# A minibinder against a Fusarium ASCH domain-containing protein

The starting design is a 64-residue minibinder that sits against its target mainly through its first helix and the loop that follows. The target is an ASCH domain-containing protein from the Fusarium incarnatum-equiseti species complex.

Target sequence: MSQNSDSGAESVKTDILLAIRHEHLAKIISREKNHEYRKYRLNDGVCRLWLYETAHDGGSSSITHIAVIPPNTRHEPGEVPNEPHGIGNEDFNAGVKESKFGYPILELYELESPVTLNELKARWGFNGPPQGRQYVKTELWEDRWGEQGDRSEKVKKVF

Starting binder: MEELFTVDVPGEGRVRFSADDLYAIAQSDDGLPVPKSPEALRAYAELDREIQRILAEYEARAAR

Modelled complex:
Amino acid sequence: MSQNSDSGAESVKTDILLAIRHEHLAKIISREKNHEYRKYRLNDGVCRLWLYETAHDGGSSSITHIAVIPPNTRHEPGEVPNEPHGIGNEDFNAGVKESKFGYPILELYELESPVTLNELKARWGFNGPPQGRQYVKTELWEDRWGEQGDRSEKVKKVF
Amino acid sequence: MEELFTVDVPGEGRVRFSADDLYAIAQSDDGLPVPKSPEALRAYAELDREIQRILAEYEARAAR
């Protein structure tokens, strides 16, 4: 027990880091895209997606936004409502996407200070760009999201 | 230097992908550009089906 200096949570099980291209992130920002689609089911209780914008076509190689999703809604094909319309929703319900799980985006926050790939490597234990879904480290969560009272200096609500 | 893979897409030209793009494709359709034609849709669907092979080749080269 004395050798485990980080006996507290190392990562926050409500927050997942995910990668997305600039084009799709821009459509989330504009609300044309109102669901995030993934090839895997997120555990119940996950309610925030930290969006790493990939390198190409206007991308920043940085975590730039946090999307809030319902903690228990995990849509499968056919389950996304027809209204409001959103990019990809009809294709998802038709089963033509490789992604078989969909997550409604309720709110979107922009980080006041994006987390660059260089910072991820230097401070947050990454060896390169995100390779898969992973829970957000507690220290990063505290630094960029934080408790309610600290949050207004760290993020700006987009919608 | 960040470009790892390219795909010639009819009607859209040569589309480039970095390592972070390829990892994103493995997890979601949001790793792919939005297709602007049925031909592009088919090309991106094929890339998506091959993504694990492409990543395995990239990781093998990176390990050398």

All structures and binding effects here come from computational prediction, not laboratory measurement.

On helix 1, binder D20 and D21 hydrogen bond to the target's Y52–H56 stretch, Y23 lies against target P129–Q131, and Q27 reaches target K39 and Y40. The following loop runs past target R21, H24 and K97, while binder D48 in helix 2 pairs with target K39. Each round is compared with the reference, the best design so far, and replacements always refer to the binder.

## Helix 1 and its flanks

Round 1 tests Q27M in helix 1. Bearing this replacement, the binder is predicted to bind much less strongly. Glutamine hydrogen bonds to target Y40 and the backbone of target R133. Methionine fills the same area and keeps the backbone link to target K39, but its thioether makes neither side-chain bond. Filling this space without a polar tip seems insufficient.

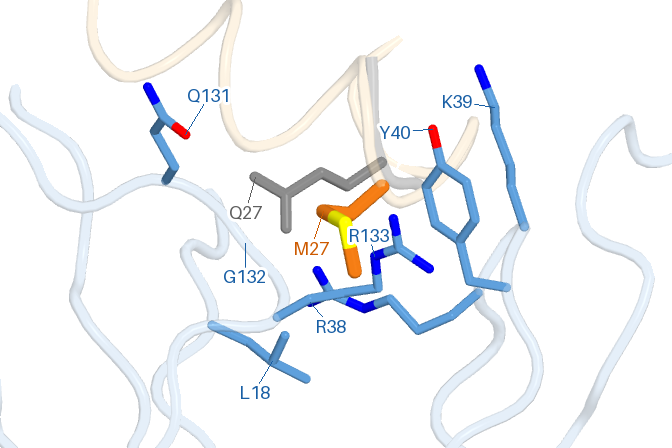
Q27M near target K39, Y40, G132 and R133, with the old side chain gray, the new one orange and target residues blue. In every panel, a dashed line is a polar contact in that particular model; the text goes by what most predictions agree on, which may be fewer bonds.

Round 2 combines D20H in helix 1 with G31A in the loop. Together they appear to disfavor predicted binding heavily, and the variant has no reliable placement on the target. D20 normally nestles among target Y52, T54 and P129, bonding to Y52 and the A55 backbone, whereas G31 only grazes target R21. A bulkier ring could disrupt the first site, or alanine could restrict the loop.

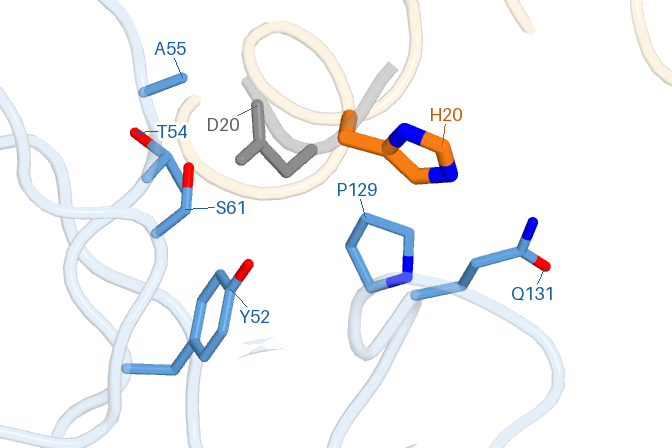
D20H with target Y52, T54, A55 and P129.

Round 3 makes S18T, just before helix 1. Predicted affinity is lower than for the reference. Serine hydrogen bonds to target H56, but threonine holds no lasting contact, and the bonds from binder D20 to target Y52 and binder D21 to target H56 also disappear. The added methyl may disturb how the start of the helix is seated.

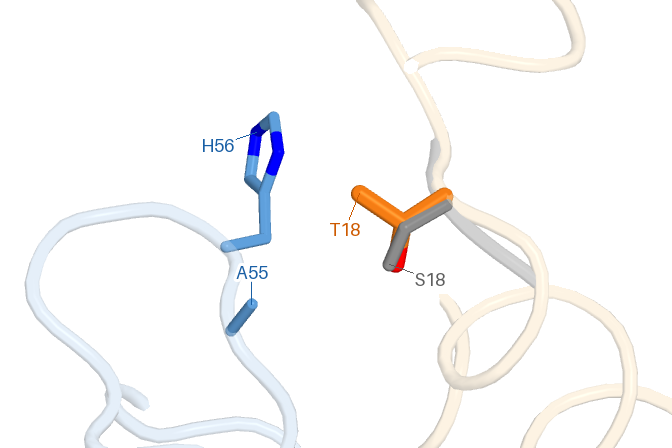
S18T beside target A55 and H56.

Round 4 pairs Y23F in helix 1 with D48K in helix 2. In the model, binding is severely impaired. Without its hydroxyl, the ring at 23 keeps target Q131 but leaves P129 and P130. The charge reversal at 48 trades a salt bridge with target K39 for one with target E98, and binder I25 loses its backbone bond to K39. Either replacement could be responsible.

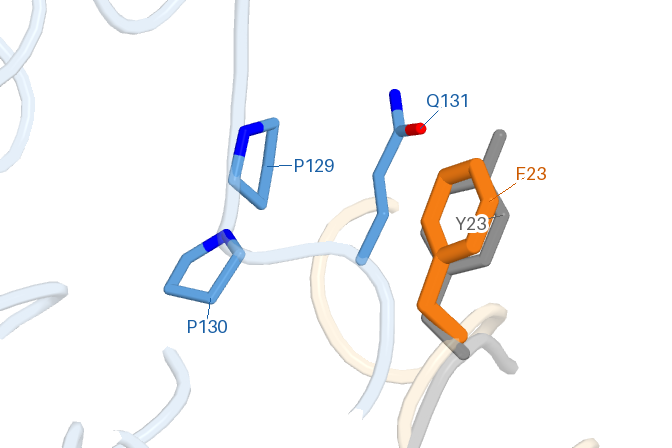
Y23F with target P129, P130 and Q131.

## The N-terminus and the central loop

Round 5 introduces E3Y near the N-terminus, and predicted binding declines sharply. Neither side chain holds a steady contact with the target. Elsewhere, binder D20 loses target Y52 and binder D21 loses target H56, while binder R16 and R49 find new partners. The local contacts do not explain so large an effect.

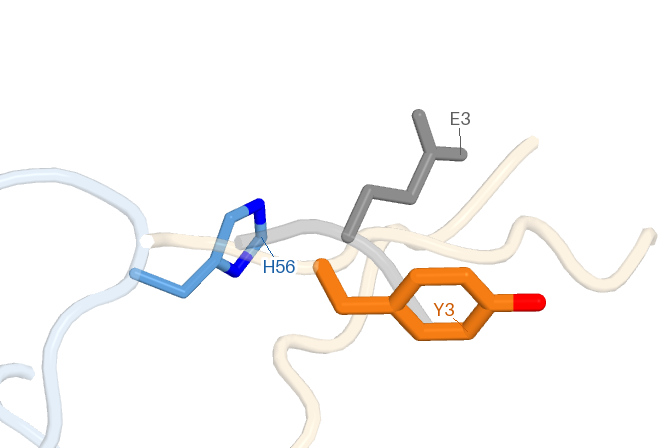
E3Y with target H56.

Round 6 tries L32Y in the loop. The modelled interaction suffers. Both residues bond to target H24 through the backbone, so the larger ring adds no contact of its own. Binder R16 and V34 gain contacts and binder D21 loses its bond to target H56, leaving no clear cause for the decline.

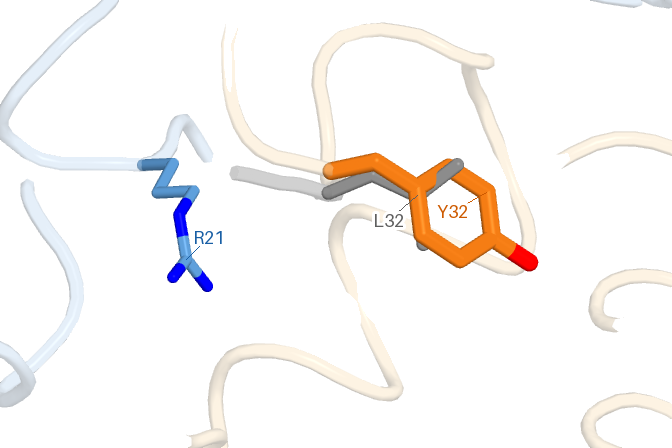
L32Y near target R21.

Round 7 brings together D20S in helix 1 and D30S in the loop. With these replacements, the binder is expected to bind far less strongly. At 20, serine touches only target T54, giving up the bonds to target Y52 and A55. At 30, it relieves a like-charge approach to target E36 and bonds to that residue and the target R21 backbone, but forfeits the salt bridge with target K33. The new bonds apparently cannot make up for removing both carboxylates.

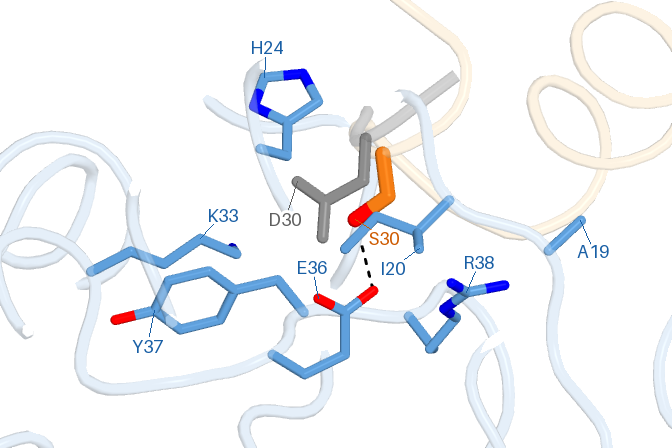
D30S among target I20, H24, K33 and E36.

## Helix 1 along the target's tyrosines and prolines

Round 8 makes Q27D. Taken on its own, it appears to favor binding in the prediction. Aspartate keeps the hydrogen bond to target Y40 and adds a salt bridge with target R38, although the links to the target K39 and R133 backbones go. Binder D21 also loses its bonds to target R21 and H56, while binder V15 and F17 settle against H56 and binder E2 pairs with target K121.

A short acid plausibly suits this spot because it serves both the tyrosine hydroxyl and the arginine, which methionine could not. The D21–H56 bond, also lost in several weaker variants, evidently does not decide the outcome alone. Q27D is carried forward in the new reference.

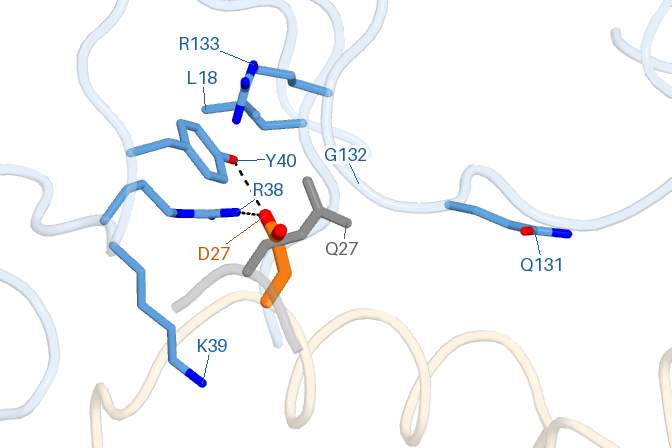
Q27D with target R38, K39, Y40 and G132.

Round 9 tests D20Y. Computed affinity is far lower than for the reference. Tyrosine spreads across a wider target surface, including L117, G128 and P130, and bonds to the G128 backbone. However, it gives up the aspartate's hydrogen bonds to target Y52, S61 and the A55 backbone. This suggests that a compact set of polar bonds matters more here than surface covered.

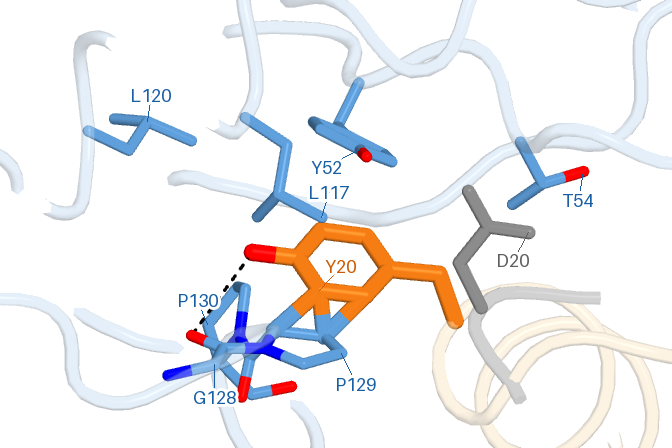
D20Y among target Y52, T54, L117, G128, P129 and P130.

Round 10 combines E2S at the N-terminus with Y23W in helix 1. Predicted binding is badly impaired. Serine drops the salt bridge with target K121. Tryptophan still touches target Q131 but loses tyrosine's hydrogen bond to it and the contact with target P129. The binder shifts, and its D20 no longer bonds to target Y52. The larger ring may fit poorly, though its effect is not isolated.

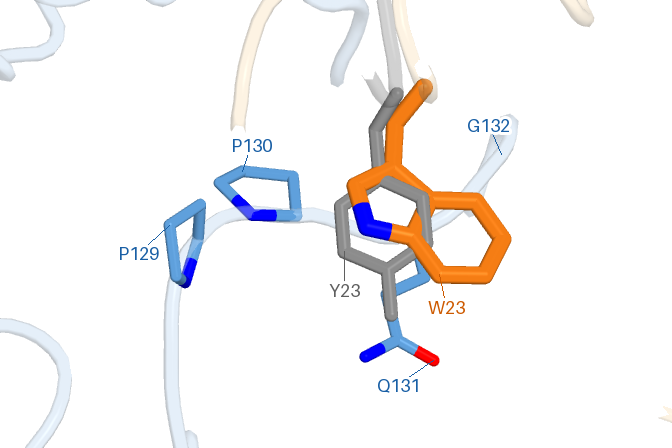
Y23W beside target P129, P130, Q131 and G132.

## Strand 2 and the residues around the central loop

Round 11 introduces F17Y in strand 2 and S28G just after helix 1, and modelled binding improves. Tyrosine stays against target H56, and its added hydroxyl allows a hydrogen bond to target R21. Glycine gives up serine's bond to the target Y37 backbone and only brushes target Y37–K39. Next door, binder D29 now lies against target I20 and engages target R21 through a salt bridge and a bond to its backbone.

Glycine's flexibility may let the loop settle there while tyrosine steadies the same arginine, but neither replacement is tested alone. The gain comes despite losing the salt bridge between binder E2 and target K121. Both replacements join Q27D in the reference.

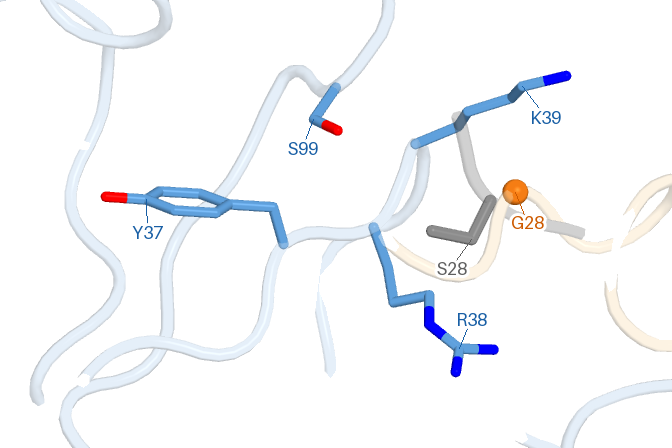
S28G near target Y37, R38 and K39.

Round 12 makes R14P in strand 2. The predicted interaction is essentially unaffected. Neither residue has a lasting target contact, and although proline often disrupts strands, this position seems to tolerate it. The reference keeps R14.

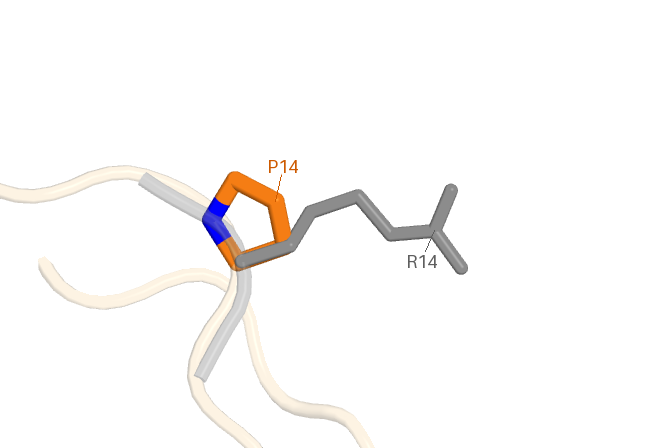
R14P, with no target residue close enough to be drawn.

Round 13 pairs D27Y in helix 1 with Y58I in helix 2. Bearing both, the binder is predicted to bind much more weakly. Tyrosine at 27 lies against target Q131 and G132, abandoning the bonds to target R38 and Y40, and binder D29 loses its hold on target I20 and R21. Position 58 loses only a faint touch on target P129. As with methionine, losing the polar anchor at 27 is a likely cause, although Y58I may contribute.

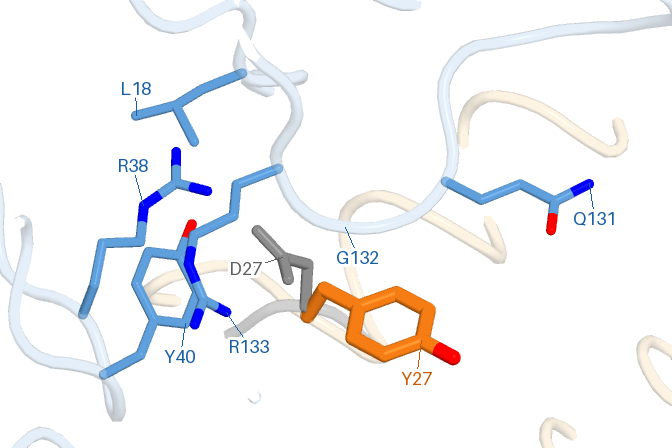
D27Y with target R38, Y40, Q131 and G132.

Round 14 tests R16D in strand 2 with P33Y in the loop. The pair appears to be binding-neutral in the model. Position 16 bonds to target H56 through its backbone, which survives the charge reversal. Tyrosine at 33 gains a hydrogen bond to target D91 and rests against target K97, where proline made only slight contact. The added contacts bring no net benefit, and neither replacement is kept.

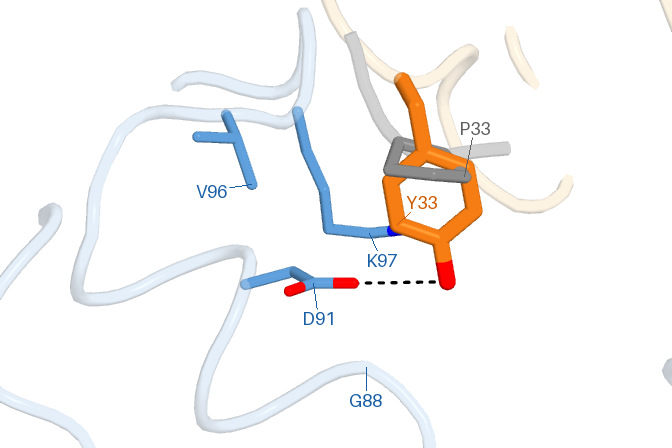
P33Y near target D91, V96 and K97.

Round 15 makes S37T in the loop before helix 2. Predicted affinity is similar to that of the reference. Neither residue engages the target steadily, so the extra methyl has little to affect, though binder D27 picks up a contact with target G132. The reference stays as it is.

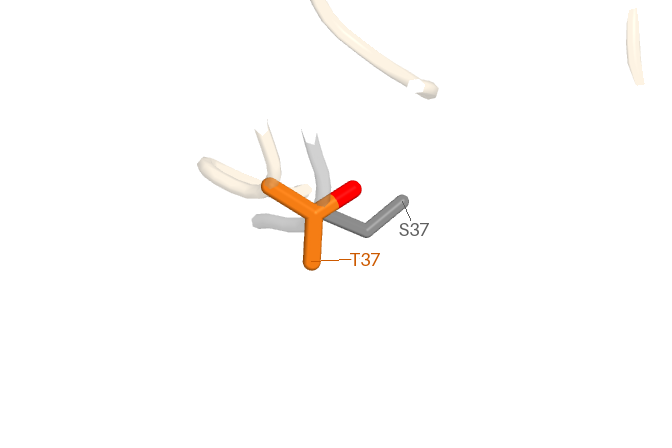
S37T, with no target residue near enough to show.

## The aspartates of the loop and helix 1

Round 16 tries D30L in the loop. Computed binding is greatly impaired, with no dependable bound arrangement emerging. In the reference, D30 forms a salt bridge with target K97. Leucine is of similar size but cannot pair with lysine, so the charge probably helps locate the loop.

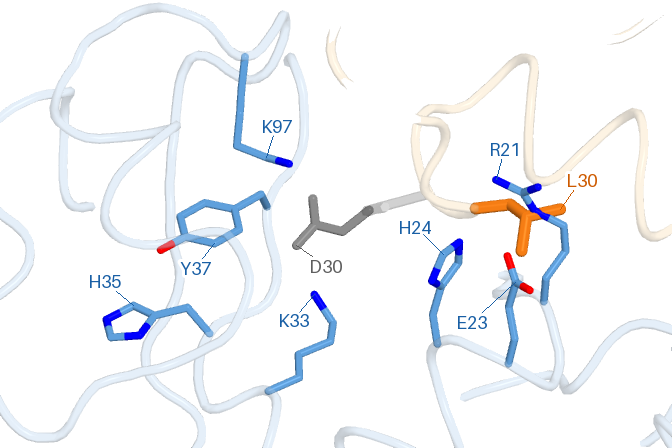
D30L laid onto the earlier design's pose, near target R21, H24, K33 and K97.

Round 17 introduces D20S in helix 1 with E59V in helix 2, and predicted binding falls steeply. Serine still touches target T54 and P129 but makes none of aspartate's bonds to target Y52, S61 or A55. Position 59 loses only a marginal contact with target Q131. E59V cannot be excluded, but every departure from D20, whether smaller or larger, belongs to a much weaker variant in the predictions.

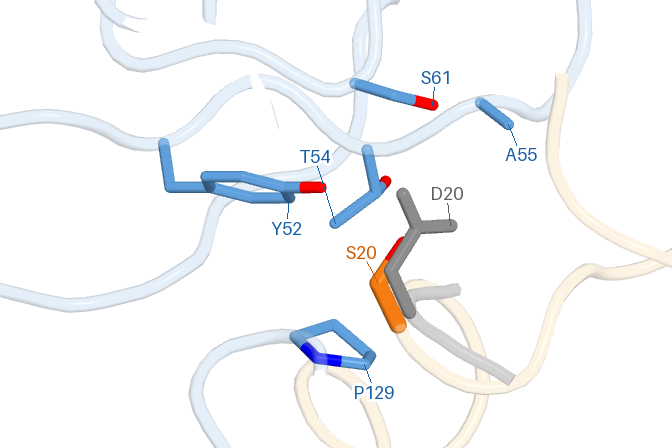
D20S with target Y52, T54, A55, S61 and P129.

Round 18 combines D21K and I25V, both in helix 1. The modelled interaction suffers greatly, and the binder sits in a different pose. Lysine finds no stable partner, whereas aspartate bonds to target T54 and the backbones of target A55 and H56. Valine leaves target R21 and makes a backbone bond to target K39. A long cation is a poor substitute for a short hydrogen-bond acceptor, which may explain the move, though the smaller valine could share the responsibility.

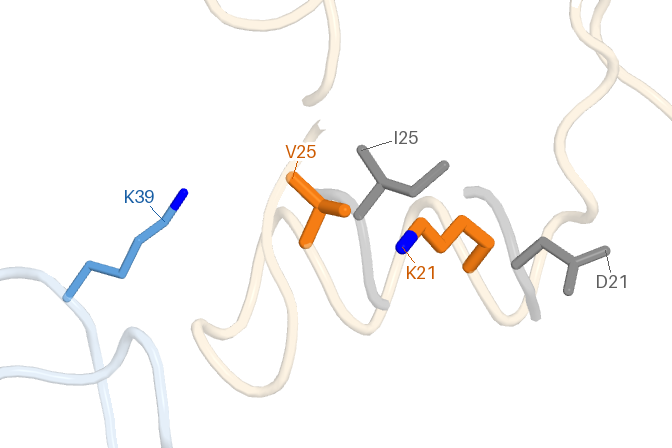
D21K and I25V with target K39, with the old binder laid onto the new pose.

Round 19 pairs D30S with K36M, both in the loop. With these replacements, the binder is expected to bind far less strongly, and the model cannot place it with confidence. Serine removes the charge that pairs with target K97, while K36 only skims target V96 in the reference. Position 30 is the likelier cause, given the result with leucine, but this round does not separate the two.

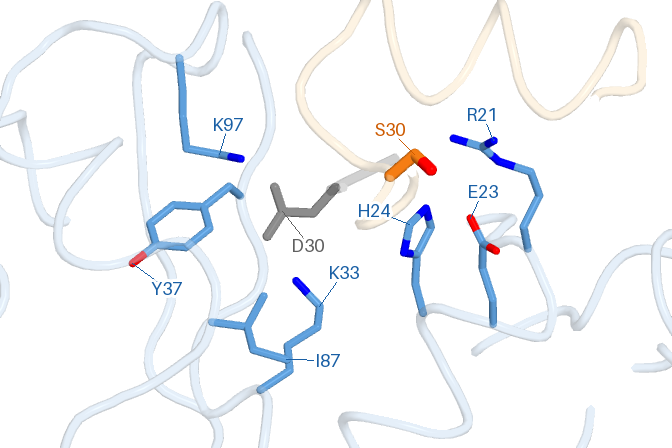
D30S laid onto the earlier design's pose, near target R21, H24, K33 and K97.

## What the target wants from a binder

The best design is the reference from round 11, carrying F17Y, Q27D and S28G. It is predicted to bind better than the starting design, with a confidently modelled interface.

Final binder: MEELFTVDVPGEGRVRYSADDLYAIADGDDGLPVPKSPEALRAYAELDREIQRILAEYEARAAR

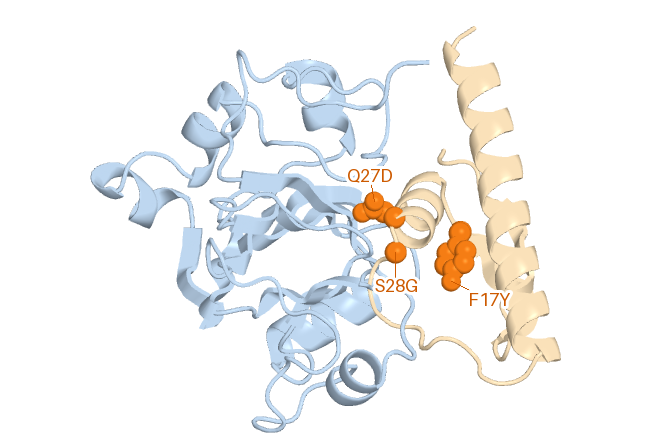
The whole final complex, with the target pale blue, the binder pale orange and side chains that differ from the start as orange spheres.

The predictions favor short acidic side chains at the core of the interface. Binder D20 bonds to target Y52, S61 and the A55 backbone, and binder D21 to target T54–H56. Binder D27 joins target R38 and Y40, while binder D29 and D30 pair with target R21 and K97, respectively. Single replacements support aspartate at 20, 27 and 30. The case for D21 rests on a paired change, and that for D29 on contacts alone.

Around these acids, the predictions favor serine over threonine at 18, leucine over tyrosine at 32, and tyrosine at 17 together with glycine at 28. They also lean toward keeping Y23, which bonds to target Q131. Binder A24, I25 and V34 supply nonpolar contact with target A19, R21 and V96–E98, respectively. Positions 14 and 37 tolerate the replacements tried, as do 16 and 33 together.

The changes to avoid, by these predictions, are those that trade a polar anchor for a hydrophobic or aromatic side chain, even one that covers more surface, or that shorten the acids at 20 and 30 to serine. As E3Y shows, a position without target contacts is not necessarily free to change.